# Reading the interface between a minibinder and a helix-turn-helix protein

Target, a Streptomyces helix-turn-helix domain-containing protein (possibly just one domain of it): METADKATSASIERMLARLAHRLLELRTERGWTLEELERRTGVSHSTLWRFERGVTIPTTIFLAKVCNAYEYTVSDLFAEVENEETPASSGPVPSSTR

Starting minibinder, 91 residues: QPSSEVYNKEAYKRFLETAEIDEYFLDDLQDQIASSPRSMLIEIVSYLSEEKIEKIRELFRKRLGKASGKEAKRIEKHIKIFEEAVAAANQ

Predicted complex (target, then binder):
């Protein structure tokens, strides 16, 4: 029971970190500043910065505003994040190299 | 909730230990000074190196130098609160 609680907490923290990182990637891919994202979302650049740095937990309303600017749905965003919970584990297998 | 942000305390601690001190950081610090209890500010400062504390002072001085009127008074109050937290963290 306690071990399951630790595993659940670690999984949640990993998901939150991936979510923050994914939103940062979406902004940087478009070449937008935080101030430009503020203009597009109506969310203050301080709030956007805090989330992209992973220091706050987002509300659903926050995610909806930001996803709308990126032409995403909230469900599309979470699908990407949860499907990437394990880094490319099917990537290169070091079978023939040291 | 439009104005209610929930901090991830463990992630924030890790962030404070590695953060670059820039204008966005100072925006967040001023928000914390305005909204957080003294004990929280002392804890935040306790994770900052002396180099980072001095950089924060530099950025505050720059902001104060560009400000006037009510904004200057607000920044001066925030500087005072920040320095009190630094002093308390060193106790």
């Amino acid at each position: 029971m306690e071990t399951a609680d630790k595993a659940t907490s670690a999984s949640i923290e990993r998901m939150l970190a991936r979510l923050a990182h994914r939103l940062l990637e979406l902004r940087t891919e478009r070449g937008w500043t935080l101030e430009e994202l503020e203009r597009r979302t109506g969310v203050s650049h301080s709030t956007l910065w805090r989330f992209e740095r992973g220091v706050t937990i987002p509300t659903t309303i926050f995610l909806a505003k930001v996803c709308n600017a990126y032409e995403y749905t909230v469900s599309d965003l979470f699908a990407e994040v949860e499907n990437e919970e394990t880094p490319a584990s099917s990537g290169p297998v070091p079978s023939s190299t040291r | 909730q439009p104005s209610s942000e929930v901090y991830n305390k463990e992630a924030y601690k890790r962030f404070l230990e590695t953060a670059e001190i820039d204008e966005y950081f100072l925006d967040d610090l001023q928000d914390q000074i305005a909204s957080s209890p003294r004990s929280m500010l002392i804890e935040i400062v306790s994770y900052l190196s002396e180099e980072k504390i001095e950089k924060i002072r530099e950025l505050f001085r720059k902001r104060l130098g560009k400000a006037s009127g009510k904004e200057a008074k607000r920044i001066e109050k925030h500087i005072k609160i920040f320095e009190e937290a630094v002093a308390a963290a060193n106790q």

The site centers on the target's helical stretch from His45 to Arg53 and the following loop, through Ile57. The binder lays its N-terminal loop along that target loop, while its first two helices gather around the target's Trp49, Arg50 and Val55. All structures and binding effects described here are computed, not measured.

Each mutant is built on and compared with the template, the best design so far. Replacements are always in the binder, and the residues they contact belong to the target.

## 1. V6S and S39A

Val6 packs against the target's Ile57 and shares a backbone hydrogen bond with it, while Ser39 has no steady contact. What do V6S and S39A do?

Prediction: Computed affinity decreases sharply, and no reliable pose emerges. Serine can still form backbone bonds, so lost nonpolar cover for Ile57 is a likelier cause, though S39A may contribute.

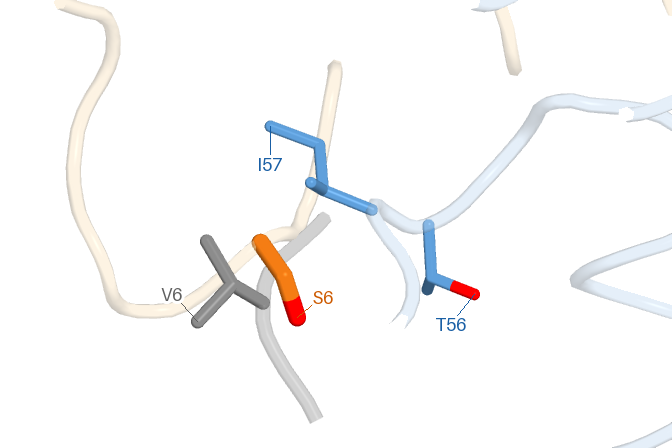
V6S near target Thr56 and Ile57, with the old side chain gray, the new one orange and target residues blue. Here and below, any dashes link polar atoms that lie close in one sampled model; the text follows the consensus of the predictions, so the two can differ.

## 2. A11S and Y24H

Ala11 grazes the target's Gly54. Tyr24 packs against Leu34, Glu35, His45 and Trp49 and hydrogen-bonds to Glu35. How does a mutant with A11S and Y24H fare?

Prediction: It is predicted to bind far more weakly, with no dependable pose. Histidine's smaller, more polar ring probably cannot both fill tyrosine's space and reach Glu35.

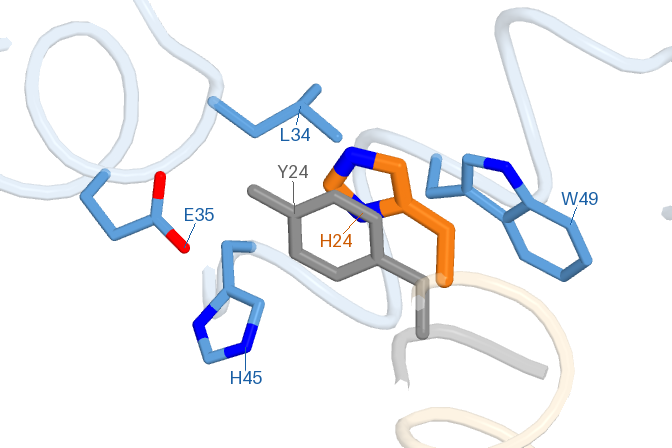
Y24H among target Leu34, Glu35, His45 and Trp49.

## 3. S4G and N8H

Ser4 has no lasting contact. Asn8 hydrogen-bonds to the target's Glu13, packs on Ile57 and pairs its backbone with Val55. What follows from S4G and N8H?

Prediction: Predicted binding is essentially unchanged, so the template stays. His8 keeps the backbone bond but trades its other contacts for packing on target Ser9, Ile12 and Leu16. Binder Pro2 and Ala11 now meet Arg50 and Glu13, respectively. Gains and losses seem to balance.

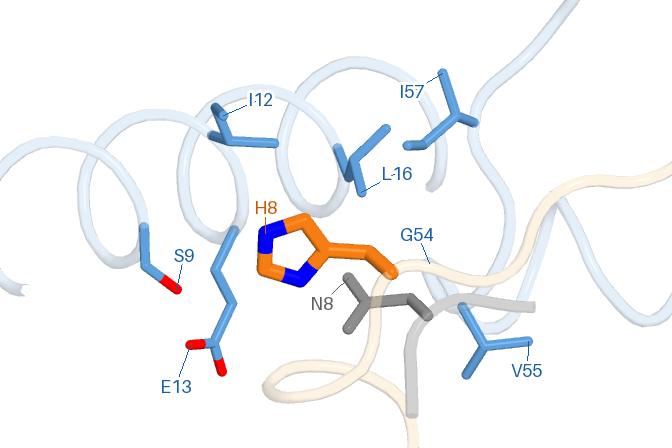
N8H with target Ser9, Ile12, Glu13, Leu16, Val55 and Ile57.

## 4. E5D and V6I

Glu5 forms a salt bridge with the target's Arg50, and both packs on and hydrogen-bonds to Thr47. Val6 lies against Ile57. What happens with E5D and V6I?

Prediction: Predicted affinity decreases steeply, and the pose becomes uncertain. Aspartate keeps the charge but may be too short to reach both partners, although this mutant alone cannot separate the replacements.

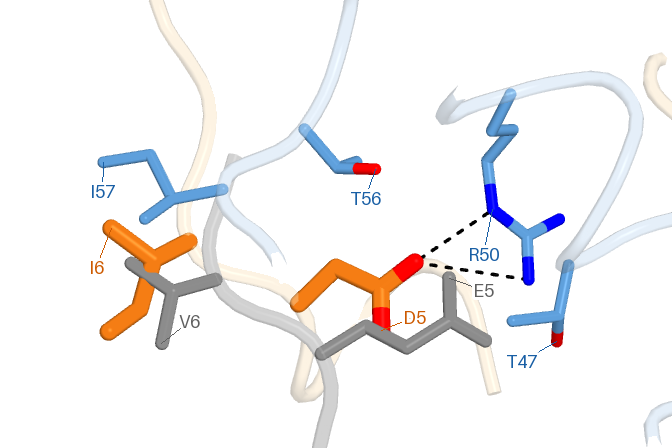
E5D and V6I near target Thr47, Arg50, Thr56 and Ile57.

## 5. V6I and D28H

Val6 rests on the target's Ile57. Asp28 packs against Trp49 and Arg50, forming a salt bridge with the latter. What is the effect of V6I with D28H?

Prediction: Predicted binding is improved, and this mutant becomes the template. Ile6 keeps valine's contacts. His28 packs on the same partners and exchanges the salt bridge for a hydrogen bond to Arg50. Larger side chains may fit more snugly, but neither earns sole credit. Isoleucine's acceptance here points to E5D as the problem in mutant 4.

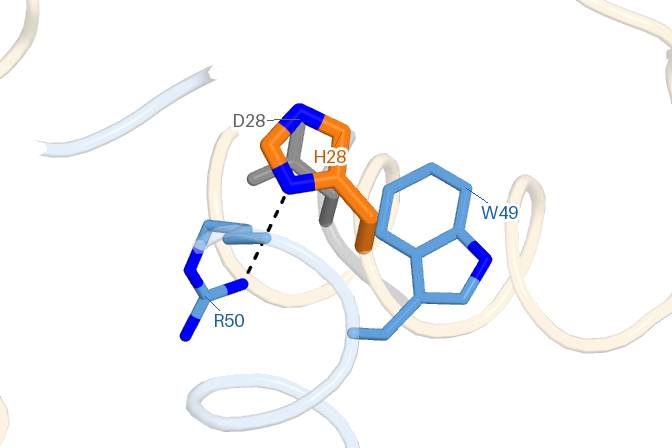
D28H beside target Trp49 and Arg50.

## 6. S4N and F15M

Ser4 now brushes the target's Thr59, and Phe15 packs against Trp49, Arg53 and Val55. How do S4N and F15M affect binding?

Prediction: The mutant is predicted to bind more tightly, and both replacements carry forward. Asn4 has no steady contact, while Met15 keeps phenylalanine's partners. Binder Glu5 gains packing on target Thr56, and binder Asn8 loses it on Ile57. Flexible methionine may settle better into this patch, though the contacts do not clearly explain the gain.

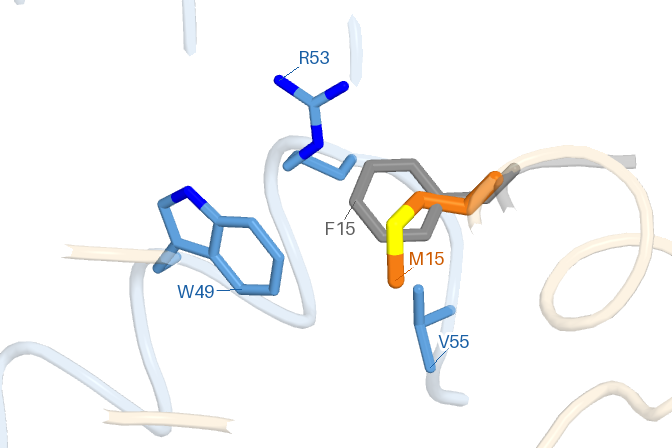
F15M against target Trp49, Arg53 and Val55.

## 7. Y12T and D31E

Tyr12 packs on the target's Val55. Asp31 has a hydrogen bond to Ser46 and a salt bridge to Arg50. What do Y12T and D31E bring?

Prediction: Modelled binding is greatly reduced, with no trustworthy pose. Glutamate preserves the charge, so the more plausible cause is threonine being too small to cover Val55.

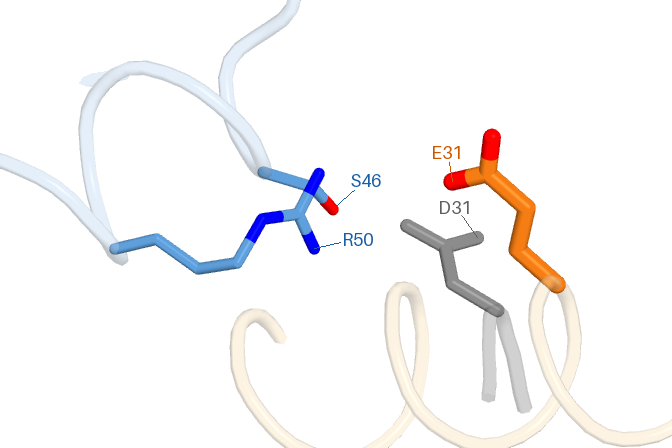
D31E, overlaid on the template's pose, near target Ser46 and Arg50.

## 8. I6L and Y7A

Ile6 packs and pairs backbones with the target's Ile57, and Tyr7 lies across Arg50, Val55 and Thr56. What results from I6L and Y7A?

Prediction: There is a large decrease in predicted affinity, and the binder cannot be placed reliably. Alanine removes a ring linking the target's helix and loop. Leucine also lacks the beta-branching that favors an extended backbone, so both may matter.

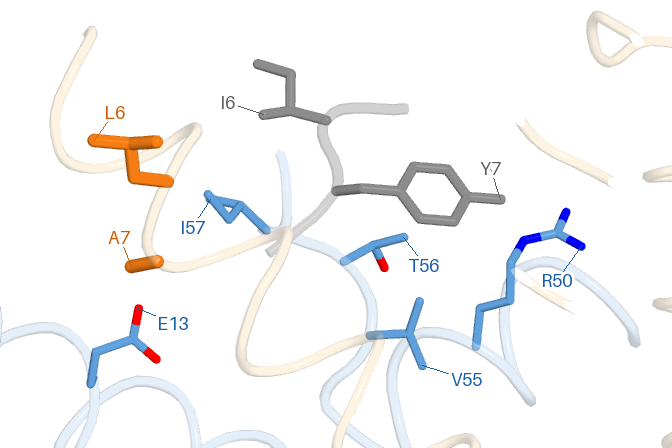
I6L and Y7A, overlaid on the template's pose, near target Arg50, Val55, Thr56 and Ile57.

## 9. Y24D and H28E

Tyr24 sits among the target's Leu34, Glu35, His45 and Trp49. His28 contacts Trp49 and Arg50. How does the combination of Y24D and H28E perform?

Prediction: Far weaker binding is predicted, without a settled pose. Position 28 held an acid in the starting design, so suspicion falls on Asp24, which removes the ring and brings negative charge toward Glu35.

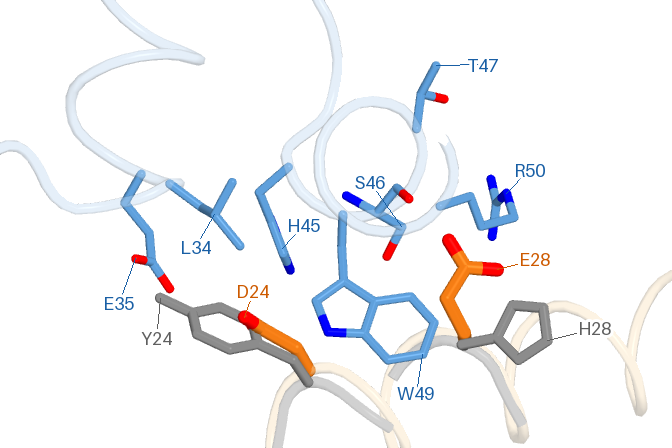
Y24D and H28E, overlaid on the template's pose, near target Glu35, His45, Trp49 and Arg50.

## 10. M15D and E20Q

Met15 packs on the target's Trp49, Arg53 and Val55, while Glu20 only skims Arg53. What do M15D and E20Q change?

Prediction: Predicted binding is severely reduced, leaving the pose unresolved. Burying a carboxylate against Trp49 and Val55 is probably costly, even with Arg53 nearby.

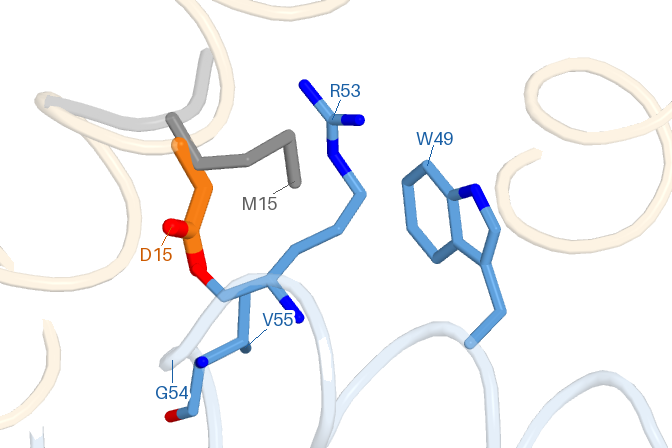
M15D, overlaid on the template's pose, near target Trp49, Arg53 and Val55.

## 11. A19G and D31E

Ala19 lightly touches the target's Arg53, and Asp31 bonds to Ser46 and Arg50. What comes of pairing A19G with D31E?

Prediction: Predicted affinity increases, making this mutant the template. The contacts stay the same and so leave the gain unexplained. Glutamate may reach its partners more comfortably, or glycine may relax the binder's loop. The result further implicates Y12T in mutant 7.

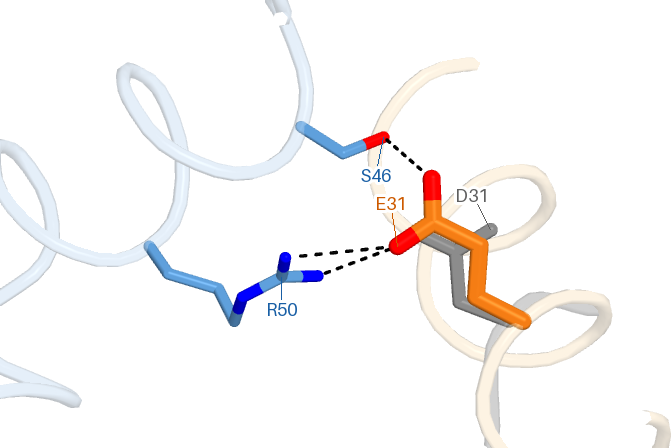
D31E facing target Ser46 and Arg50.

## 12. I6M and F25K

Ile6 lies on the target's Ile57, and Phe25 packs on Trp49. How does the binder respond to I6M and F25K?

Prediction: It is expected to bind much more weakly, and no convincing pose is found. Lysine puts a charge where an aromatic ring met Trp49, and methionine gives up beta-branching. Either could be responsible.

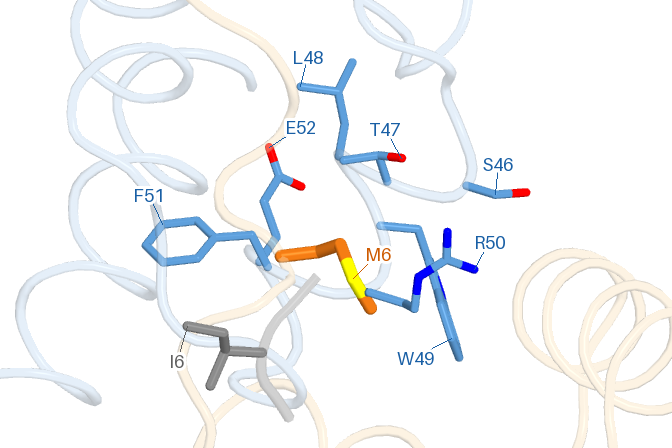
I6M, overlaid on the template's pose, with target residues Ser46 through Glu52 drawn.

## 13. E5R and M15F

Glu5 bonds to the target's Thr47 and Arg50 and packs on Thr47 and Thr56. Met15 now contacts Trp49 and Val55. What do E5R and M15F do together?

Prediction: Computed affinity decreases greatly. Arg5 packs on Arg50 and Thr56 but loses both bonds, and binder Tyr7 loses its packing on Arg50. Phe15 meets Trp49 and Arg53. Since earlier templates had phenylalanine, repulsion between Arg5 and target Arg50 is the likelier main cause.

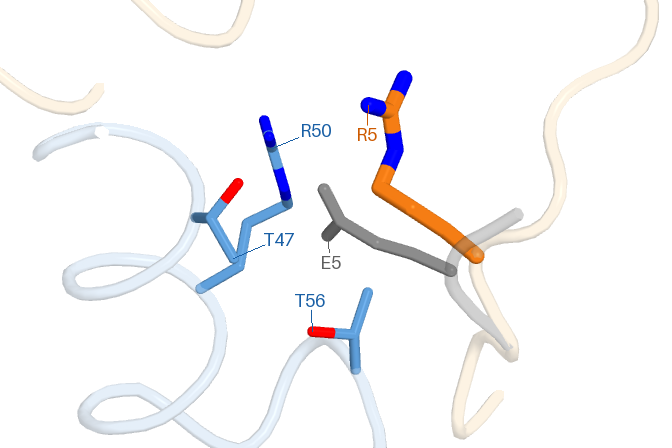
E5R near target Thr47, Arg50 and Thr56.

## 14. Y7G and E31H

Tyr7 covers the target's Arg50, Val55 and Thr56, while Glu31 bonds to Ser46 and Arg50. What is expected of Y7G and E31H?

Prediction: A steep decrease in affinity is predicted, with no credible pose. The mutant removes both a ring and a countercharge from around Arg50, and glycine may also loosen the binder's loop.

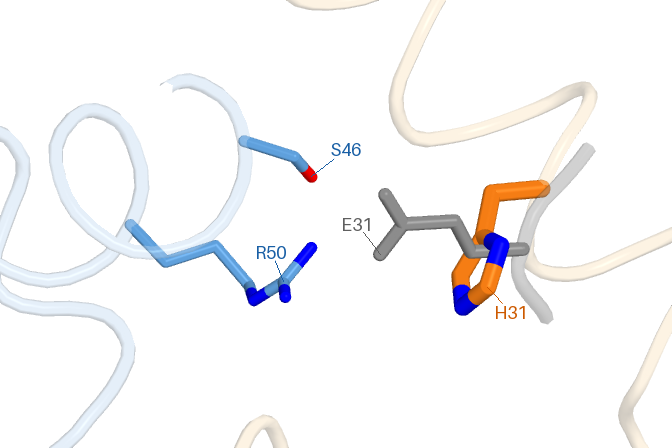
E31H near target Ser46 and Arg50.

## 15. I6N and M15W

Ile6 packs against the target's Ile57, and Met15 against Trp49 and Val55. Where do I6N and M15W lead?

Prediction: Predicted binding is strongly reduced, and the placement is unreliable. Polar asparagine is probably a poor partner for Ile57, and tryptophan may overfill a space that accepts methionine or phenylalanine.

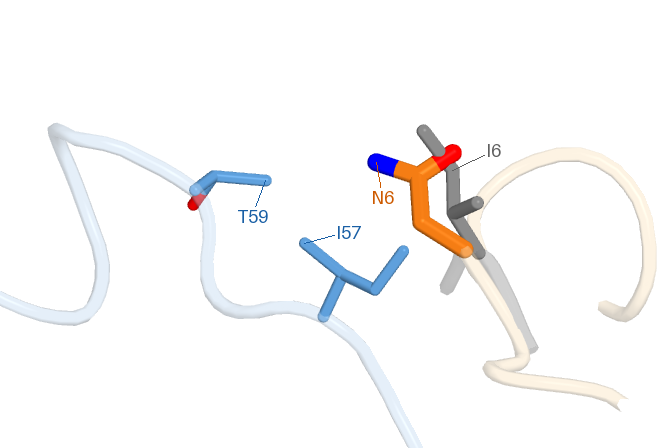
I6N near target Ile57 and Thr59.

## 16. E20D and F25L

Glu20 grazes the target's Arg53, and Phe25 rests on Trp49. How does a mutant carrying E20D and F25L compare?

Prediction: This mutant is predicted to bind far more weakly. Asp20 has no steady contact, yet Leu25 still packs on Trp49, so the contacts explain little. Leucine may match the indole less well than a flat ring does, or the slight contact with Arg53 may matter.

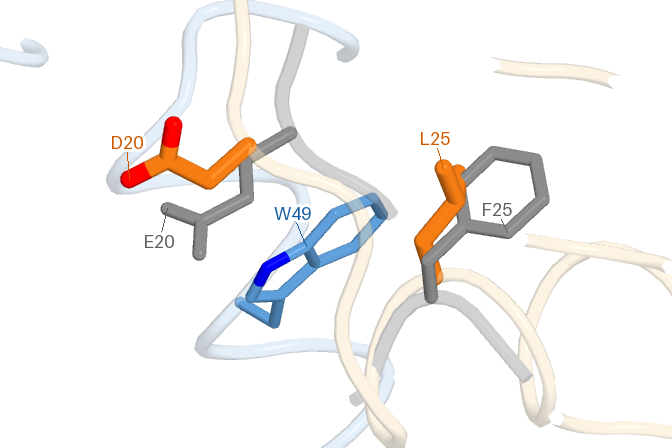
E20D and F25L, shown with target Trp49.

## 17. E5M and H28S

Glu5 bonds to the target's Thr47 and Arg50. His28 packs on Trp49 and Arg50 and hydrogen-bonds to the arginine. What follows from E5M and H28S?

Prediction: Modelled affinity decreases substantially. Met5 packs on Arg50 and Thr56 but makes neither of glutamate's bonds. Ser28 keeps the hydrogen bond and the Trp49 contact but no longer packs on Arg50. Both replacements probably loosen the hold on that arginine.

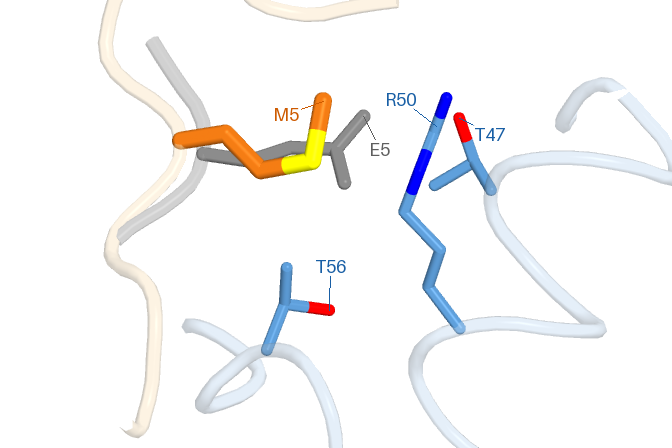
E5M with target Thr47, Arg50 and Thr56.

## 18. E5V and M15I

Glu5 links the target's Thr47, Arg50 and Thr56, and Met15 lies on Trp49 and Val55. What is the effect of E5V and M15I?

Prediction: Predicted binding is greatly reduced, and the pose shifts. Val5 only brushes Val55 and Thr56, while Ile15 packs on Trp49 and Arg53. Binder Ile6 loses its backbone bond to Ile57, and binder Tyr7 leaves Arg50, packs on Ile57 and pairs its backbone with Val55. Without glutamate's anchor, the loop seems to slip out of register.

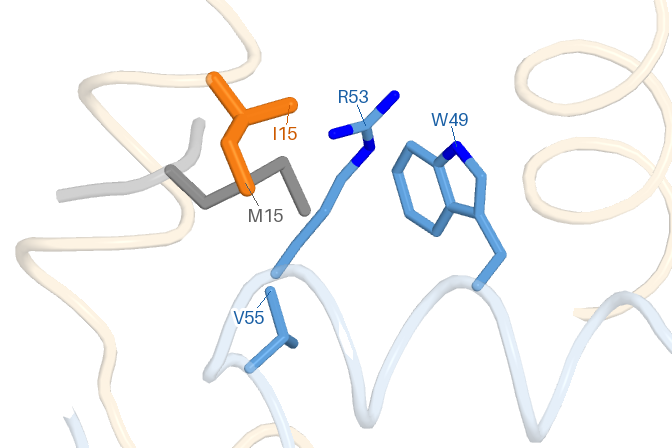
M15I near target Trp49, Arg53 and Val55.

## The final design

The best design is mutant 11, which carries S4N, V6I, F15M, A19G, D28H and D31E. It is predicted to bind far more tightly than the starting design, and its interface is modelled with confidence.

Final sequence: QPSNEIYNKEAYKRMLETGEIDEYFLDHLQEQIASSPRSMLIEIVSYLSEEKIEKIRELFRKRLGKASGKEAKRIEKHIKIFEEAVAAANQ

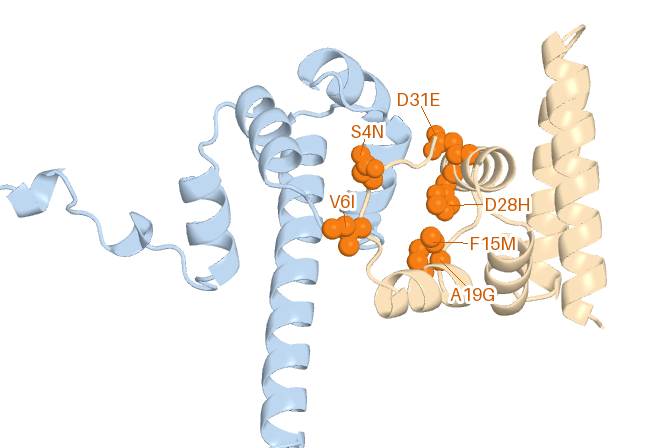
The final complex, with the target pale blue, the binder pale orange and side chains that differ from the start as orange spheres.

## What this target wants

Because replacements come in pairs, preferences at single positions remain inferences.

Along the target's Val55 to Ile57 loop, the predictions favor backbone pairing through binder positions 6 and 8. Position 6 suits a beta-branched nonpolar residue, isoleucine or valine, while position 8 accepts asparagine or histidine. Tyrosines at binder positions 7 and 12 cover target Val55.

Around target Arg50, the predictions favor glutamate at binder position 5, an acid at 31, and histidine at 28, with Tyr7 packing alongside. Around target Trp49, they favor methionine at binder position 15, phenylalanine at 25, and a tyrosine at 24 that also hydrogen-bonds to target Glu35. Binder Asp27 hydrogen-bonds to target His45 but is never varied.

The predictions disfavor shortening, neutralizing or reversing the charge of binder Glu5, and shrinking the binder's aromatic side chains at 7, 12, 24 or 25. They also argue against polar residues at binder position 6 and charges at 15, 24 or 25.